A tryptophan sits just two residues short of the end of our target, a DUF2004 domain-containing protein from Neisseriaceae. Around it, strands, a loop and a helical stretch offer hydrophobic patches and many acidic side chains. Our binder is an antibody Fv. Every structure and binding effect here is a model's prediction, not an experimental finding.

Here is the target: MSVQHSYFQTLSTDGFDGDIDVCWEQELHVGGNSPRVALWAGSDADLTAATLDAFAAFLARLNEADQAARAAIAAYLVGDGEYISLHAEEIEDAAYPQEPAAFAQAMQLTNIGLWASNPNGGDGEAEPIVMDYNIDPERSDQILAVKIDLGGKIIGIDWES

And here is the starting antibody: VH: EVQLVESGGGLVQPGGSLRLSCAASGFNLLFYRMHWVRQAPGQGLEWVAYIKPYLGKTSYADSVKGRFTISADTSKNTAYLQMNSLRAEDTAVYYCARDGDYDEDGKPLTFIQYWGQGTLVTVSS VL: DIQMTQSPSSLSASVGDRVTITCRASQSIRNALAWYQQKPGKAPKLLIYSASSLQSGVPSRFSGSRSGTDFTLTISSLQPEDFATYYCQQHSLLPSPRTFGQGTKVEIK

Numbering is sequential along each chain. Antibody residues carry the label VH or VL, and all others belong to the target. At the outset, VH covers W40, W115 and the tail, from our tryptophan, W159, to the terminal S161. VL lies against L86 to I91 and the loop around D141.

We begin in CDR-H1 with VH L30F, which is predicted to impair binding. The leucine rests against W40, and so does the phenylalanine, but VH Y54 loses its own contact with that tryptophan. The larger ring may crowd its neighbour. We keep the starting design.

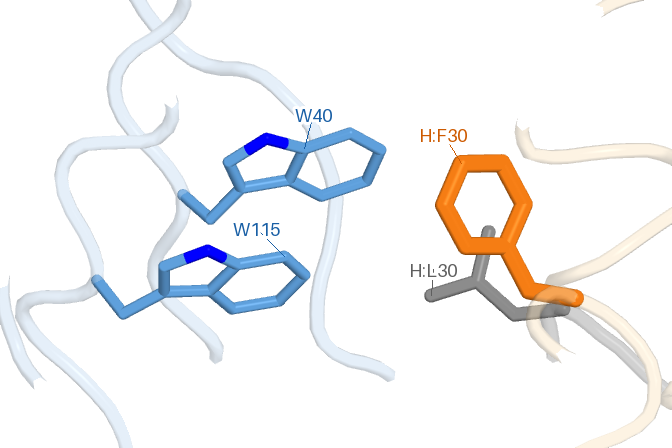
VH L30F beside target W40 and W115, with the old side chain gray, the new one orange and target residues blue. Dashes in these pictures mark polar contacts in a single prediction; the text follows the consensus of the predictions, so the two can differ.

With VL P95Q, in CDR-L3, predicted affinity increases, and this mutant becomes the running best. The proline lies against S140 and D141, whereas the glutamine only grazes E90, so the contacts don't explain the gain. Removing a proline may let the loop settle differently.

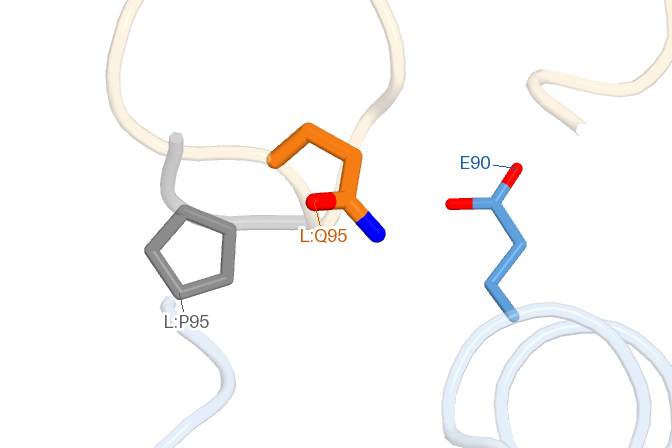
VL P95Q near target E90, with the old binder laid onto the new pose.

Now take VH F31L+K107F together with VL S92G+L94V. Computed binding goes down, and we drop the whole set. VH L31 still meets W115 and P119. VH F107 stays against W159 but cannot make the lysine's salt bridges to D80 and E82. VL G92 gives up the serine's hydrogen bond to E90, and the shorter VL V94 no longer reaches L86. The lost polar bonds are plausible culprits, but we can't single out any swap.

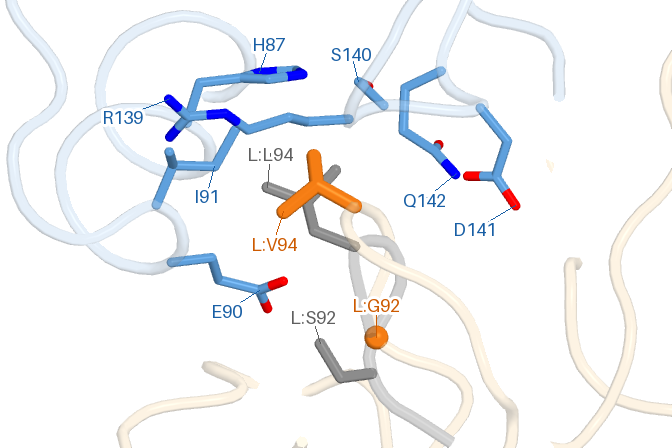
VL S92G+L94V with target H87, E90, I91 and R139 to Q142.

VL R98Y, in CDR-L3, is predicted to be deleterious. The arginine only brushes D141, and the tyrosine finds no lasting partner. Perhaps a positive charge near that aspartate helps even without close contact. The arginine stays.

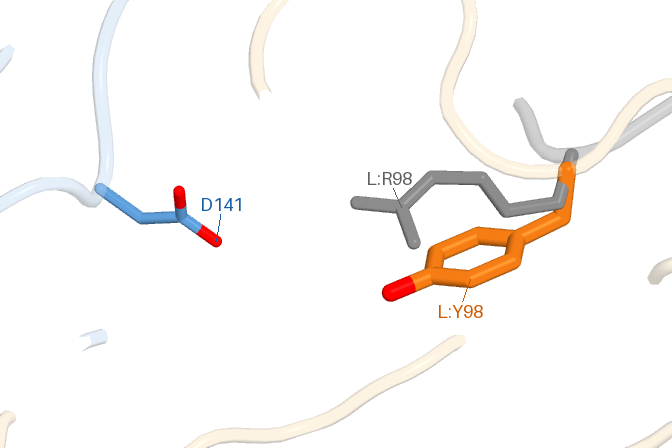
VL R98Y near target D141.

Over in CDR-H3, VH P108I lowers predicted affinity and is set aside. The proline nestles against W159 and S161. Isoleucine touches both and adds E160, but VH Y102 loses contact with E160, and VH K107 no longer lies against E82. A local gain seems to come at the expense of the surrounding loop.

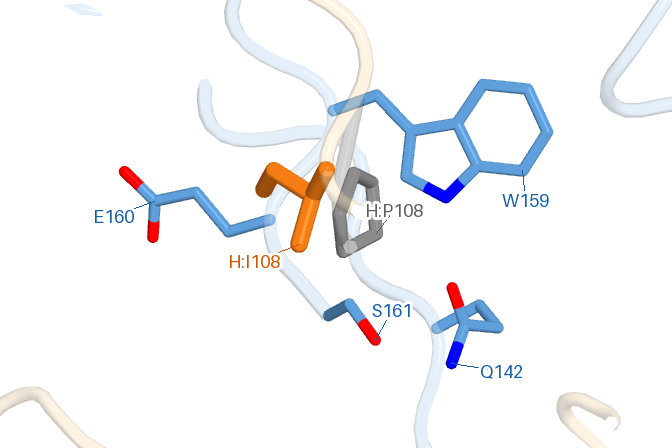
VH P108I with target Q142 and W159 to S161.

What about VH P108S? Computed binding falls, so the proline remains. Serine makes a hydrogen bond to S161 but leaves W159. Meanwhile VH R33 loses its hydrogen bond to S161, VH Y102 its contact with E160, and VH K107 its salt bridge to D80.

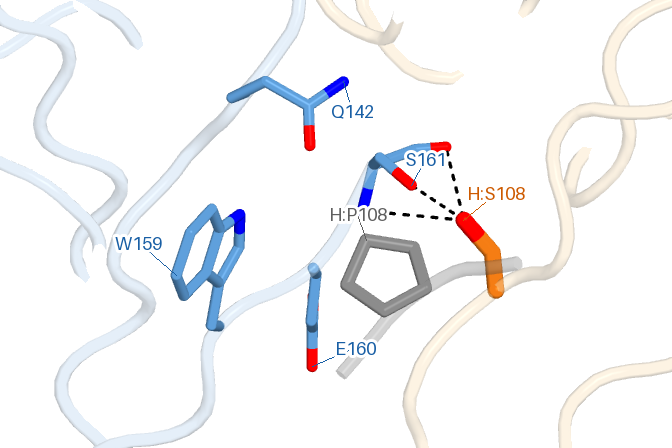
VH P108S with target Q142 and W159 to S161.

For VH P108W, predicted affinity decreases sharply, and we discard the mutant. Of the proline's partners, the tryptophan retains only S161, and over in CDR-H1, VH L30 comes away from W115. The indole is probably too bulky to fit here without shifting the antibody.

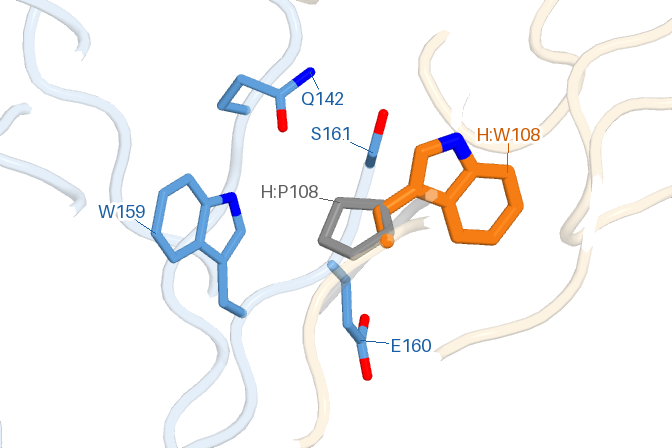
VH P108W with target Q142 and W159 to S161.

VH P108V is predicted to impair binding, leaving the running best unchanged. Valine is close to proline in size, yet it keeps no stable hold on the target. Contacts from VH L30 to W115, VH Y102 to E160 and VH K107 to E82 also go. Size alone cannot explain this series, so I infer that proline's ring helps shape the loop.

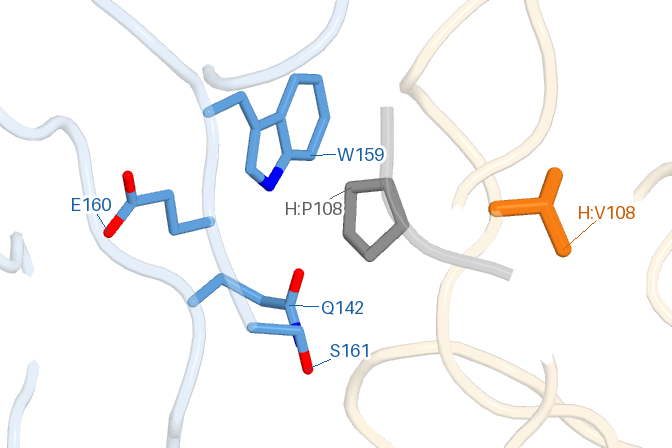
VH P108V with target Q142 and W159 to S161.

In CDR-H2, VH Y54R is predicted to improve binding, and we carry it forward. The tyrosine lies against W40 and W115 and makes a hydrogen bond to D132. Arginine gives up W40, keeps W115, and forms salt bridges with D132 and E160. That chemistry seems well suited to the spot: a long side chain lies along an aromatic ring and delivers positive charge to the acids beside it. Elsewhere, VL L93 gains a backbone hydrogen bond with D141, while VL L94 slips off H87 and S140.

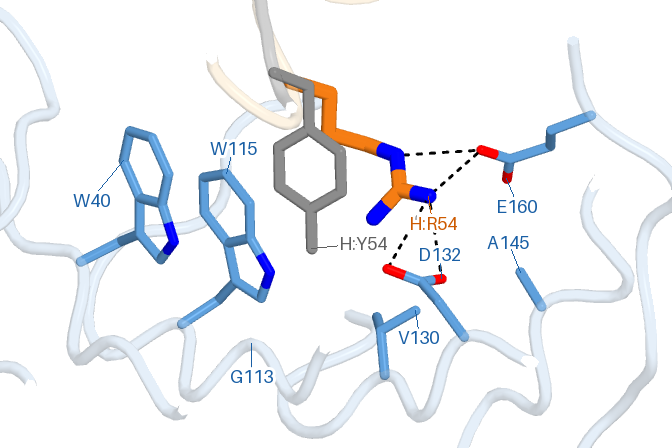
VH Y54R among target W40, G113, W115, V130, D132, A145 and E160.

Next comes VH Y102K, in CDR-H3, and computed binding goes up. The tyrosine leans on E160, while the lysine donates a hydrogen bond to the backbone of W159. No salt bridge appears, although the acidic D158 and E160 on either side may welcome the charge. This mutant is our new running best.

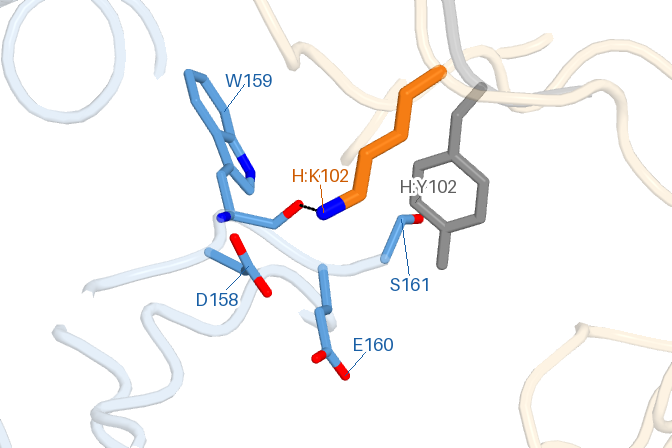
VH Y102K beside target D158 to S161.

With VH K52G, in CDR-H2, predicted affinity decreases. The lysine lies against S161 and makes hydrogen bonds to the backbones of D141 and S161, linking the target's loop and tail. Glycine hardly reaches S161. VH R33 picks up a bond to that residue's backbone and VH P53 gains contact with it, but apparently they don't compensate. We keep the lysine.

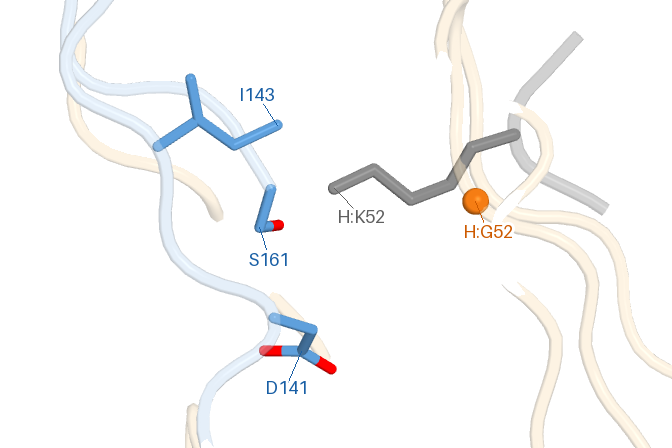
VH K52G with target D141, I143 and S161.

The combination of VH G56R+E104S with VL R30K+L93I is predicted to be beneficial, and all its swaps enter the running best. In CDR-H2, where glycine has no regular partner, VH R56 reaches I20, V22 and W40 and forms a salt bridge with E25, though it also comes near the like-charged R36. Neither glutamate nor serine at VH 104 engages the target, but the swap removes a negative charge from a binder facing an acidic site.

In CDR-L1, VL K30 keeps the arginine's salt bridge to E89 but loses L86. VL I93 retains the leucine's contacts with L86 and Q142, adds H87 and E90, and makes a backbone hydrogen bond with D141. Elsewhere, VH L55 leaves N111 and VH K107 loses its salt bridge to D80. The added contacts may outweigh the losses, but the credit belongs to the group.

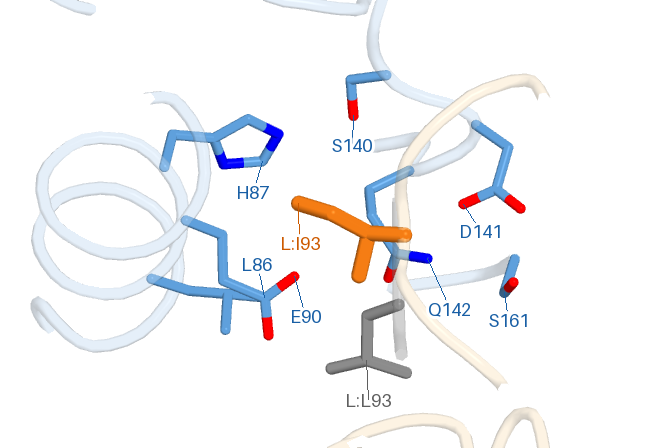
VL L93I with target L86, H87, E90, S140 to Q142 and S161.

Back in CDR-H1, VH F31Y is predicted to be neutral. Phenylalanine rests on P119, while tyrosine makes only glancing contact with N118, E127 and E160. The added hydroxyl finds no steady bond, and we stay with phenylalanine.

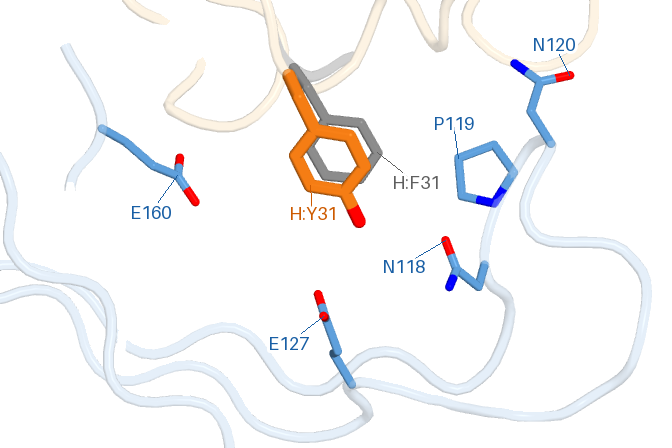
VH F31Y near target N118, P119, N120, E127 and E160.

We return to VH P108V, now in the updated running best, and computed binding goes down. Here the proline touches W159, E160 and S161, and valine keeps all but S161. Even with better contact than before, valine falls short, which fits the idea that the loop needs proline's shape. We leave it out.

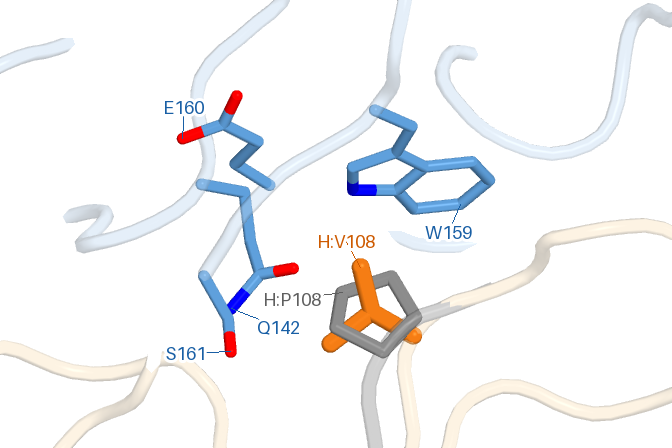
VH P108V in the updated design, with target Q142 and W159 to S161.

The best design overall carries VH Y54R+G56R+Y102K+E104S and VL R30K+L93I+P95Q. Its predicted binding is far better than the start's, and its interface is modelled with confidence. In this complex, VL Q95 makes hydrogen bonds to the backbones of P137, R139 and S140, and VL R98 forms a salt bridge with D141, which may help explain the outcomes at those positions.

Here is its sequence: VH: EVQLVESGGGLVQPGGSLRLSCAASGFNLLFYRMHWVRQAPGQGLEWVAYIKPRLRKTSYADSVKGRFTISADTSKNTAYLQMNSLRAEDTAVYYCARDGDKDSDGKPLTFIQYWGQGTLVTVSS VL: DIQMTQSPSSLSASVGDRVTITCRASQSIKNALAWYQQKPGKAPKLLIYSASSLQSGVPSRFSGSRSGTDFTLTISSLQPEDFATYYCQQHSILQSPRTFGQGTKVEIK

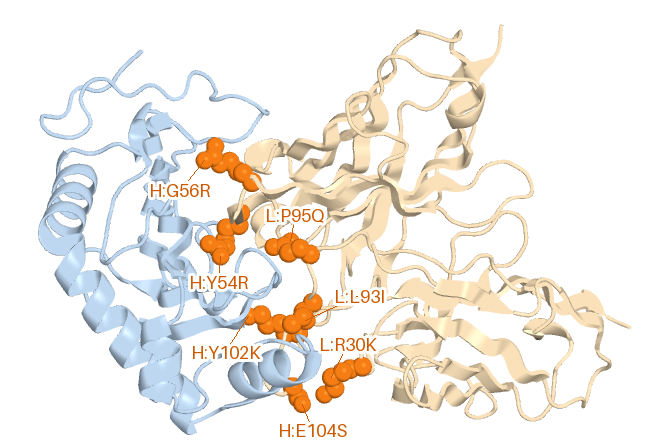
The whole final complex, with the target pale blue, the binder pale orange and side chains that differ from the start as orange spheres.

So what does this target want? The predictions favor long, positively charged side chains at its acids and exposed backbone: arginine at VH 54 for D132 and E160, lysine at VH 52 and VH 102 for the loop and tail, and arginine at VL 98 for D141. Salt bridges from VH R33 to D141, VH R56 to E25, VH K107 to E82 and VL K30 to E89 fit that pattern, though none is tested alone.

Between the charges, the predictions favor compact side chains: leucine at VH 30 against W40, and proline at VH 108 against W159 and the tail. CDR-L3 does better with glutamine than proline at VL 95, and in the best design VL I93 covers L86 and H87. Avoid extra bulk at VH 30, stripping the charge from VH 52 or VL 98, and replacing VH P108, above all with a large aromatic ring.